Engineer: The target is ribonuclease VapC from Balneolaceae: MKLLLDTNIVIYFLNGDKRLLSLLDGMEVHLSFITELELLSYPDISDQERVGIEAFLKDSMIHNISREIKEKTIELRKAHKLKLPDCIIAATAILENISLFSADKAFNRVEELSFIDFEV

The starting nanobody, numbered sequentially along its chain: EVQLQASGGGLVQAGGSLRLSCAASGRTVSNNAMAWFRQAPGKEREFVTAILPIGDLTSYTDSVKGRFTISRDNAKNTVYLEMNSLKPEDTAVYYCATSLKVSLSRNASESDYNYWGQGTQVTVSS

Structure prediction before any mutation:
């Protein structure tokens, strides 16, 4: 199964959340480029943390910006009160027909989005 | 824009078996929660079972556990309900339903589902 993870889910996974270790086993992980940027630009990351992040990113399918993603992002931003990075992540999931896995309940508002709510 | 067509209902003797199908069209439902509900004459529609798109997570109402099995075939965009050891109290119209929104705890409320099939009649004679 293919899943698109938001940045917080990746952080929980890298920190060893037991539920995520079980649920993500055998999954094809997809990420927005936004998540790549957020993970690598996090202030004060250690060398060990950076190596772990880079290994995770290397095993993931990373979706870059495209014209179609930009157009969908604009549409979602106009229709919903979502932050711009969240609109990019949702647009990517919709266009790729992949379920977004996130703990942010704001994604429930996006009617066309396949969304799996990770309850914290 | 998904349409659900439930089929496979009929008349069966108590102790018998039926297989219901719920074919989806208009959109792929492989990422959806899928559920069966039923409504007996003069009663409220009730949850029967659901299957989530992540893992092999299924849930069943207590009265059907061990007798009913939900499954999906994503290649056919179809969900099945295998019903065994049928009882007269299983007599109802069976509805399939789907949602893009998934809760990992369970999806057992009617309000969790946005798209509904028209239903198929199951009648179990004593």
């Amino acid at each position: 199964m293919k899943l698109l993870l938001d940045t917080n889910i990746v952080i929980y996974f890298l920190n060893g959340d037991k539920r995520l270790l079980s649920l993500l086993d055998g999954m094809e992980v997809h990420l927005s480029f936004i998540t790549e940027l957020e993970l690598l630009s996090y202030p004060d990351i250690s060398d060990q943390e950076r190596v772990g992040i880079e290994a995770f990113l290397k095993d993931s399918m990373i979706h870059n910006i495209s014209r179609e993603i930009k157009e969908k992002t604009i549409e979602l931003r106009k229709a919903h009160k979502l932050k711009l990075p969240d609109c990019i992540i949702a647009a990517t999931a919709i266009l790729e027909n992949i379920s977004l896995f996130s703990a942010d309940k704001a994604f429930n508002r996006v009617e066309e989005l396949s969304f799996i709510d990770f309850e914290v | 824009e998904v349409q659900l067509q439930a089929s496979g209902g009929g008349l069966v003797q108590a102790g018998g078996s039926l297989r219901l199908s719920c074919a989806a069209s208009g959109r792929t439902v492989s990422n959806n929660a899928m559920a069966w509900f039923r409504q007996a004459p003069g009663k409220e529609r009730e949850f029967v079972t659901a299957i989530l798109p992540i893992g092999d997570l299924t849930s069943y109402t207590d009265s059907v556990k061990g007798r009913f099995t939900i499954s999906r075939d994503n290649a056919k965009n179809t969900v099945y309900l295998e019903m065994n050891s049928l009882k007269p109290e299983d007599t109802a119209v069976y509805y399939c339903a789907t949602s893009l929104k998934v809760s990992l705890s369970r999806n057992a409320s009617e309000s969790d589902y946005n798209y509904w099939g028209q239903g198929t009649q199951v009648t179990v004679s004593s």

Analyst: All structures and binding effects here are model predictions, so experiments might show something different.

Engineer: Is the G55S+L100E variant predicted to bind more tightly than the starting design?

Analyst: No; predicted binding is far weaker, with no reliable pose. The binder's Gly55 only grazes target Met27, while its Leu100, in CDR3, rests against target Glu112, Leu113 and Ser114. A glutamate there might repel Glu112, but either change could be responsible.

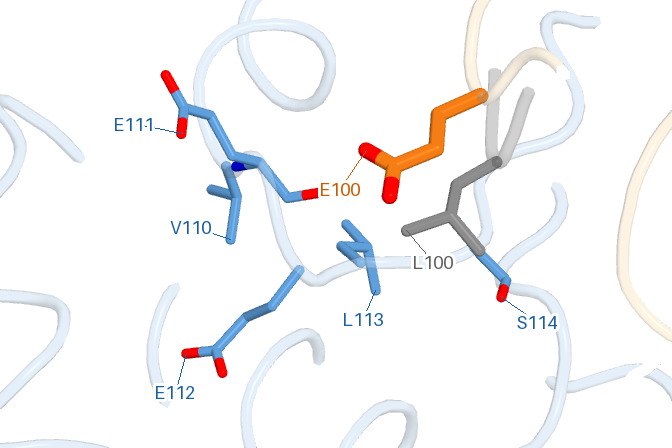
L100E overlaid on the parent's pose near target Glu112, Leu113 and Ser114, with the old side chain gray, the new orange and target residues blue. Dashes in these pictures mark polar contacts in a single prediction; only those that persist from model to model count as bonds in the text.

Engineer: Characterise the predicted outcome of S103H.

Analyst: Improved binding, so this becomes the parent for the next step. The binder's Ser103 hydrogen-bonds to target Glu119, whereas histidine only brushes Asp117 and Glu119. Binder Leu100 also loses contact with target Leu113, so the contacts don't explain the gain.

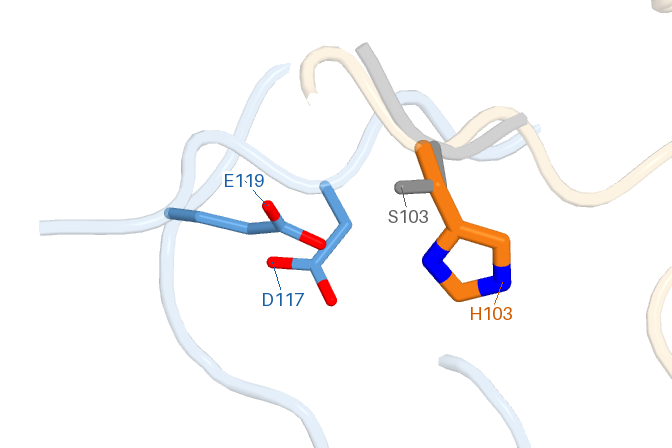
S103H beside target Asp117 and Glu119.

Engineer: L100R+K101P would impair recognition of the target. True?

Analyst: True; predicted recognition falls sharply, and the placement becomes uncertain. The parent's Leu100 pairs its backbone with target Phe115, and its Lys101 hydrogen-bonds to the backbones of target Val110 and Leu113. Proline cannot donate those bonds and may distort CDR3, though the arginine could also hurt.

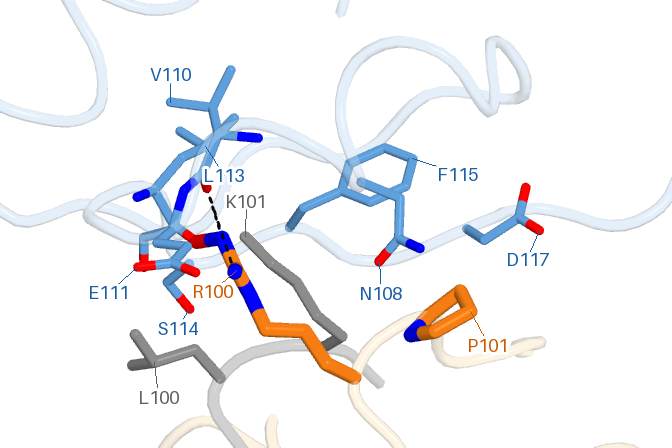
L100R+K101P near target Asn108, Val110, Leu113 and Phe115.

Engineer: Is predicted binding worse or better with I54F+L104I?

Analyst: Much worse, with no dependable pose. The binder's Ile54, in CDR2, sits against target Leu23, Phe101 and Ile116, and its Leu104 against Phe101, Ile116 and Phe118. Both replacements remain hydrophobic, which suggests this patch is sensitive to shape.

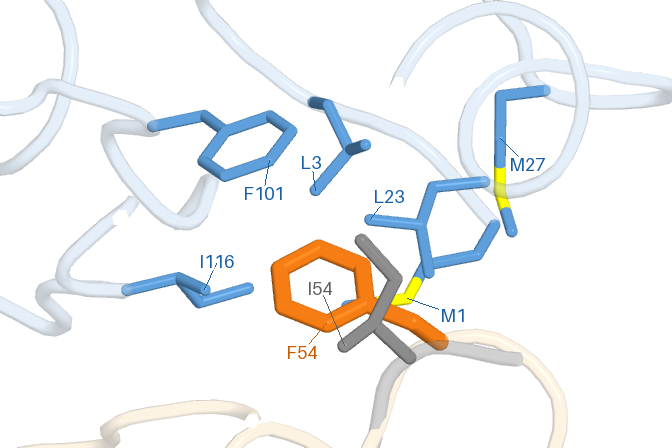
I54F overlaid on the parent's pose among target Leu23, Phe101 and Ile116.

Engineer: I'm thinking about L100M for the binder. Worth it?

Analyst: Probably, yes. A gain in binding is predicted, and it joins the parent. Methionine keeps leucine's contacts with target Glu112, Ser114 and Phe115 and regains Leu113, although binder Arg27 loses a hydrogen bond to the Glu112 backbone. A flexible, unbranched chain may fit this surface better.

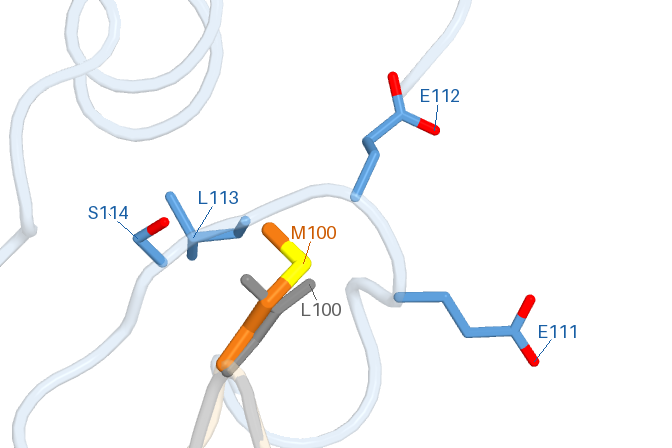
L100M against target Glu112, Leu113 and Ser114.

Engineer: Should V102T bind more tightly than the parent?

Analyst: No; predicted binding is far weaker, and no convincing pose emerges. The binder's Val102 makes backbone hydrogen bonds with target Phe115 and Asp117, pairing along that strand, while its side chain touches Ile116. Threonine is similar in shape, so the likely cost is a hydroxyl in a hydrophobic contact.

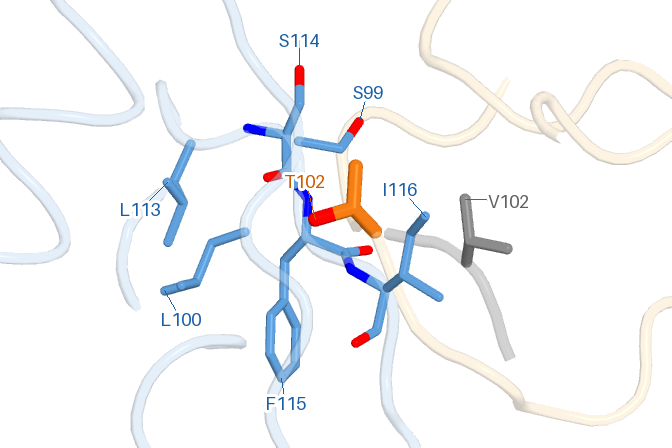
V102T overlaid on the parent's pose beside target Phe115 and Ile116.

Engineer: How would you characterise the prediction for H103R+L104V?

Analyst: Severely impaired binding, without a reliable pose. The parent's His103 only skims the target, but its Leu104 engages target Phe101, Ile116 and Phe118. The shorter valine may not reach across that patch, though its effect cannot be separated from the arginine's.

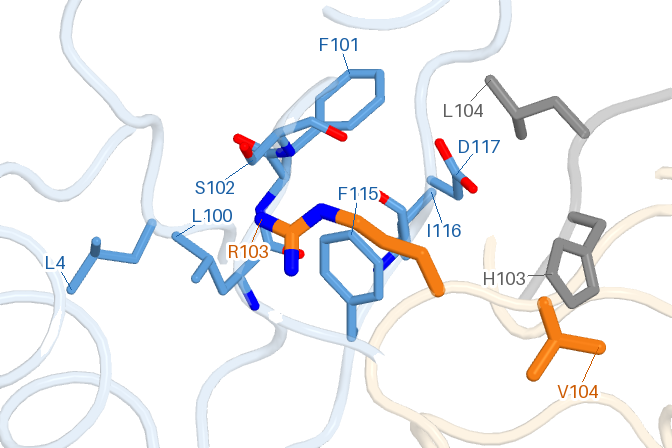
H103R+L104V overlaid on the parent's pose near target Phe101, Ile116 and Asp117.

Engineer: H103N would impair recognition. True?

Analyst: Not true; predicted recognition stays about steady, and the parent keeps histidine. Asparagine turns a glancing contact with target Glu119 into a hydrogen bond, and binder Lys101 gains one to the target's Glu111 backbone. However, binder Ser105 loses its bonds to Glu119, so the exchanges may cancel.

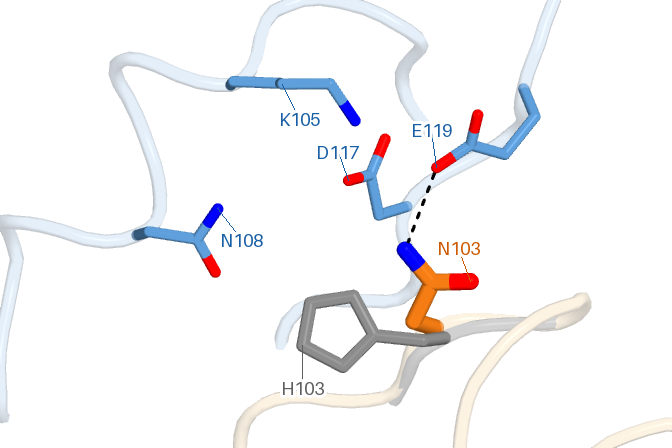
H103N near target Asn108, Asp117 and Glu119.

Engineer: Is binding expected to be worse or better with L57F+K101L?

Analyst: Far worse, and the pose is unresolved. The binder's Leu57 hardly meets target Leu23. Its Lys101 lies against target Asn108 and Phe115 and bonds to the Val110 and Leu113 backbones. Leucine has no amino group for such bonds, a plausible cause, though the phenylalanine may contribute.

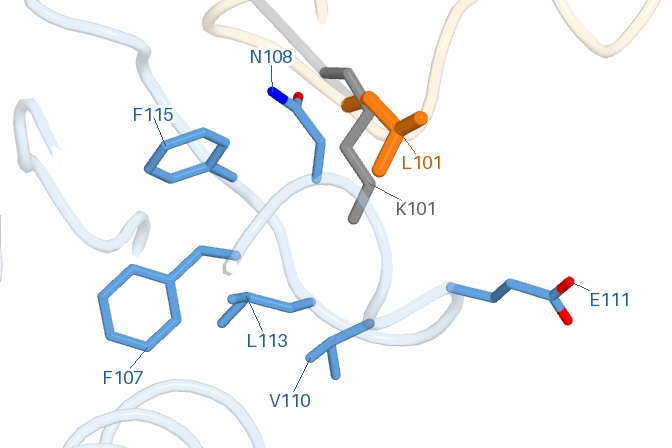
K101L overlaid on the parent's pose near target Asn108, Val110, Leu113 and Phe115.

Engineer: What about L57R+M100L? Worth it?

Analyst: Probably not; binding is predicted to fall steeply. Binder Arg57 grazes target Leu23 as leucine does, and Leu100 keeps methionine's partners. Elsewhere, binder Ile54 trades target Phe101 for Met1, and Ser105 loses a backbone bond to target Glu119. Undoing the earlier methionine gain probably contributes, but the contacts hardly explain so large a drop.

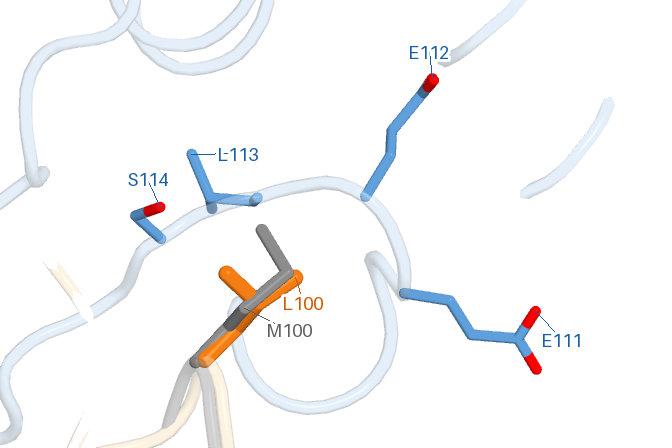
M100L beside target Glu112, Leu113 and Ser114.

Engineer: Does N31D+V102L bind more tightly in the predictions?

Analyst: No; predicted binding is much weaker, with no trustworthy placement. The binder's Asn31, in CDR1, hydrogen-bonds to the backbone of target Asn97, and aspartate cannot act as a donor there. Leucine at binder position 102 may also crowd target Ile116 and disturb the strand pairing. Either could be enough.

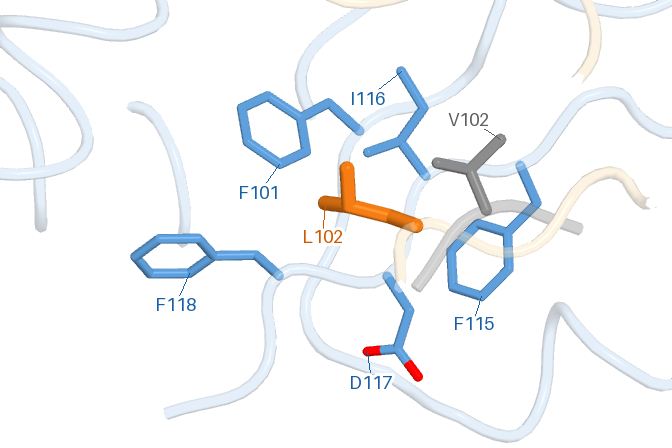
V102L overlaid on the parent's pose along target Phe115, Ile116 and Asp117.

Engineer: Characterise the expected outcome of G55E+R106I.

Analyst: Heavily impaired binding, with the pose in doubt. The binder's Gly55 scarcely contacts target Met27, and a glutamate could face repulsion from nearby Asp25. Binder Arg106 has no lasting target contact, so any harm from isoleucine may be indirect.

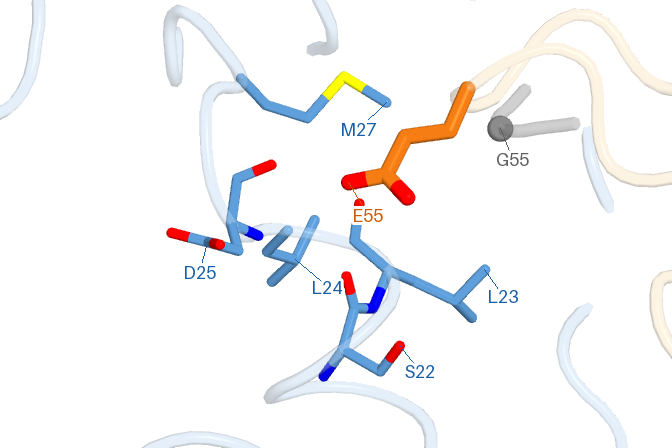
G55E overlaid near target Ser22, Leu23, Asp25 and Met27.

Engineer: G55K+S105D would impair recognition. True?

Analyst: Not true; recognition is predicted to improve, and both changes enter the parent. Where glycine offers almost nothing, binder Lys55 lies along target Leu23 and Met27 and hydrogen-bonds to the Ser22 and Asp25 backbones. Binder Asp105 gives up serine's bonds to target Glu119 and puts a like charge beside it. Lysine therefore seems the likelier source of the gain, although no step isolates it.

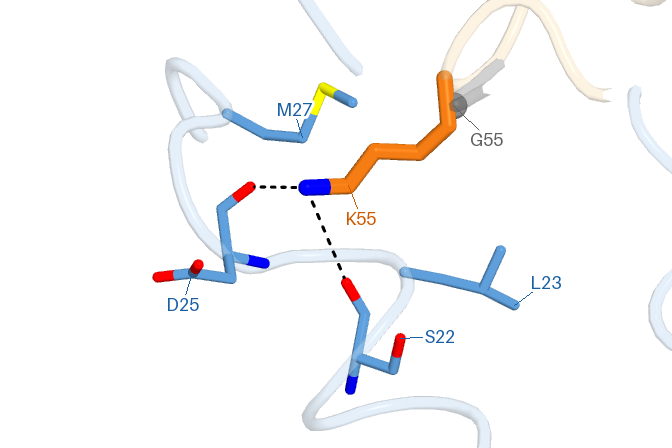
G55K beside target Ser22, Leu23, Asp25 and Met27.

Engineer: Is predicted binding worse or better with K55R+L104I?

Analyst: Much worse. Binder Arg55 keeps most of lysine's contacts but loses the bond to target Ser22, and Ile104 no longer reaches target Phe118. New hydrogen bonds to target Asp117, from binder His103 and the Ile104 backbone, apparently fail to compensate.

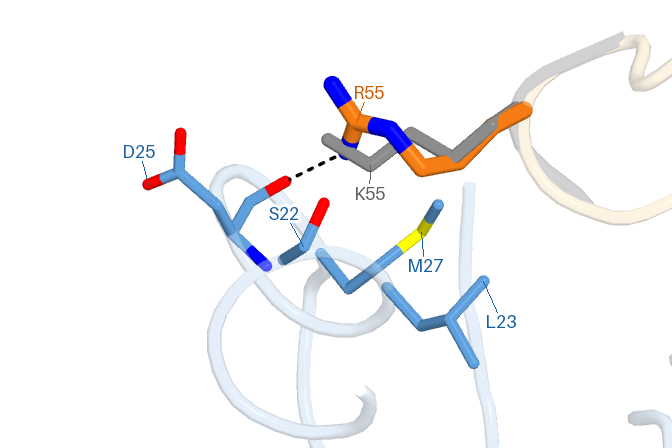
K55R near target Ser22, Leu23, Asp25 and Met27.

Engineer: Would L57Q+L104P be worth making?

Analyst: Probably not; a large loss of binding is predicted. Binder Gln57 loses leucine's faint contact with target Leu23. Pro104 keeps only target Ile116, giving up Phe101 and Phe118, and binder Ile54 slips off Ile116. The reduced hydrophobic contact probably outweighs a new bond from binder His103 to target Asp117.

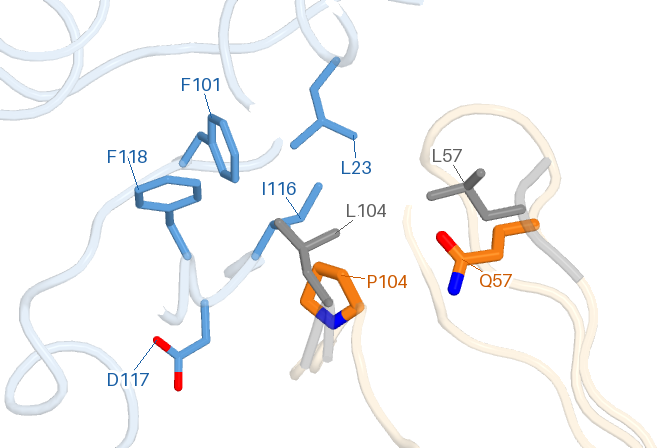
L57Q+L104P with target Leu23, Phe101, Ile116 and Phe118.

Engineer: Is S30R expected to bind more tightly than the parent?

Analyst: No, predicted binding is essentially unchanged, so serine stays. The binder's Ser30 has no consistent target contact, and arginine merely brushes target Asn97, probably too lightly to matter.

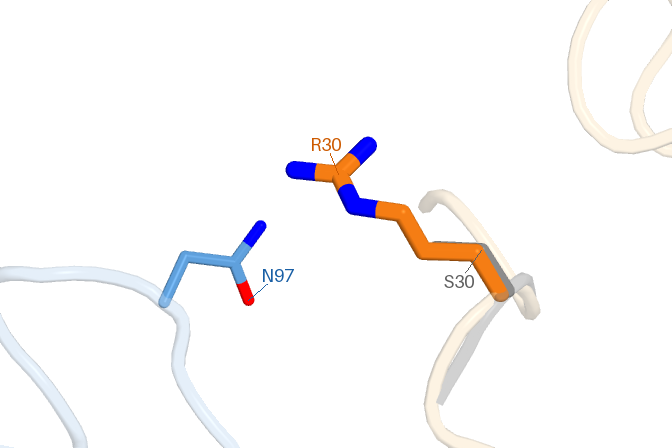
S30R near target Asn97.

Engineer: Characterise the predicted outcome of P53H+I54F.

Analyst: Strongly impaired binding. Binder His53 leaves proline's partner, target Met1, to bond with Ser99 and touch Ile116. Phe54 picks up target Met1 and Met27 but loses Phe101. Binder Asn31 gains hydrogen bonds and Lys55 swaps one, while Leu104 loses target Phe118. The larger rings may displace the binder from both phenylalanines, despite the added contacts.

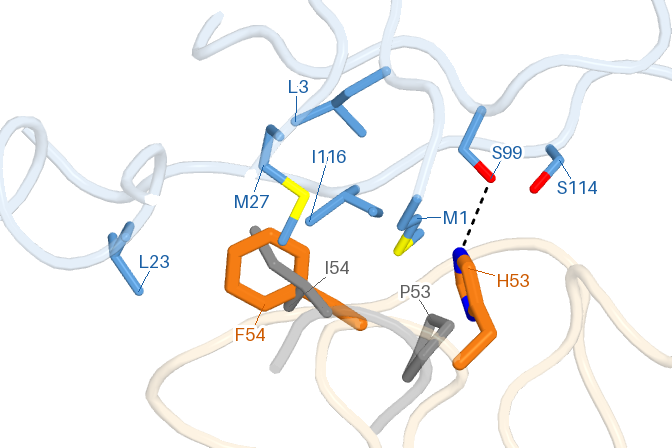
P53H+I54F among target Met1, Leu23, Met27, Ser99 and Ile116.

Engineer: N32D+N107Q would impair recognition. True?

Analyst: Not true; predicted recognition improves, and both are kept. Neither binder position, 32 in CDR1 or 107 in CDR3, touches the target consistently before or after. An effect on loop shape is possible, but the contacts offer no explanation.

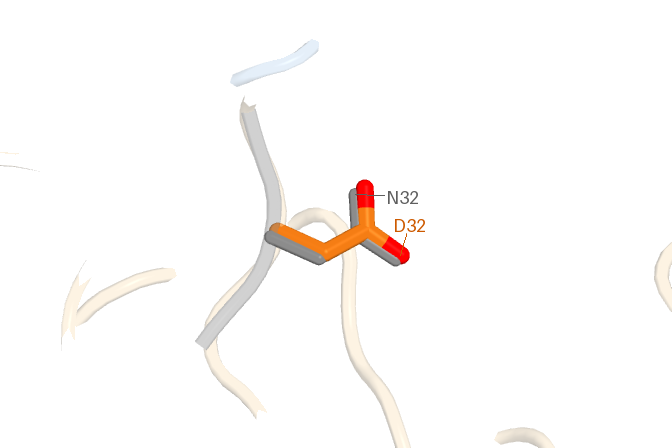
N32D, with no target residue close enough to be drawn.

Engineer: Which design comes out best overall?

Analyst: The one carrying N32D+G55K+L100M+S103H+S105D+N107Q. It is predicted to bind far better than the start, with a confidently modelled interface: EVQLQASGGGLVQAGGSLRLSCAASGRTVSNDAMAWFRQAPGKEREFVTAILPIKDLTSYTDSVKGRFTISRDNAKNTVYLEMNSLKPEDTAVYYCATSMKVHLDRQASESDYNYWGQGTQVTVSS

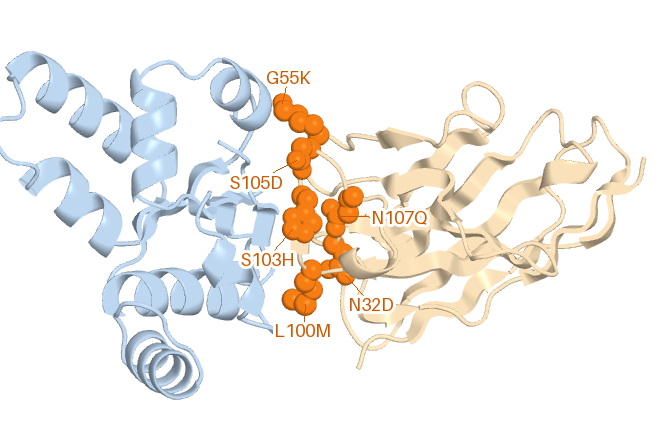
The final complex, with the target pale blue, the binder pale orange and side chains that differ from the start as orange spheres.

Engineer: What does this target want from a binder?

Analyst: The predictions favor a CDR3 that pairs its backbone with target Phe115 and Asp117. Along it, they favor flexible methionine at binder position 100, lysine at 101 to reach the target's backbone, small nonpolar valine at 102, and leucine at 104 to span target Phe101, Ile116 and Phe118. Position 103 accepts histidine or asparagine.

In the binder's CDR2, they favor Pro53 against target Met1, Ile54 against Leu23 and Ile116, and Lys55, whose chain covers hydrophobic surface while its tip bonds to backbone. In CDR1, Asn31 supplies a bond to target Asn97.

The clearest thing to avoid is polar threonine at binder position 102. Rings at 53 and 54, charge at 100, and replacing Lys101 or Leu104 also look unfavorable, though that evidence comes from paired changes. Extra hydrogen bonds do not appear to make up for a poorer hydrophobic fit.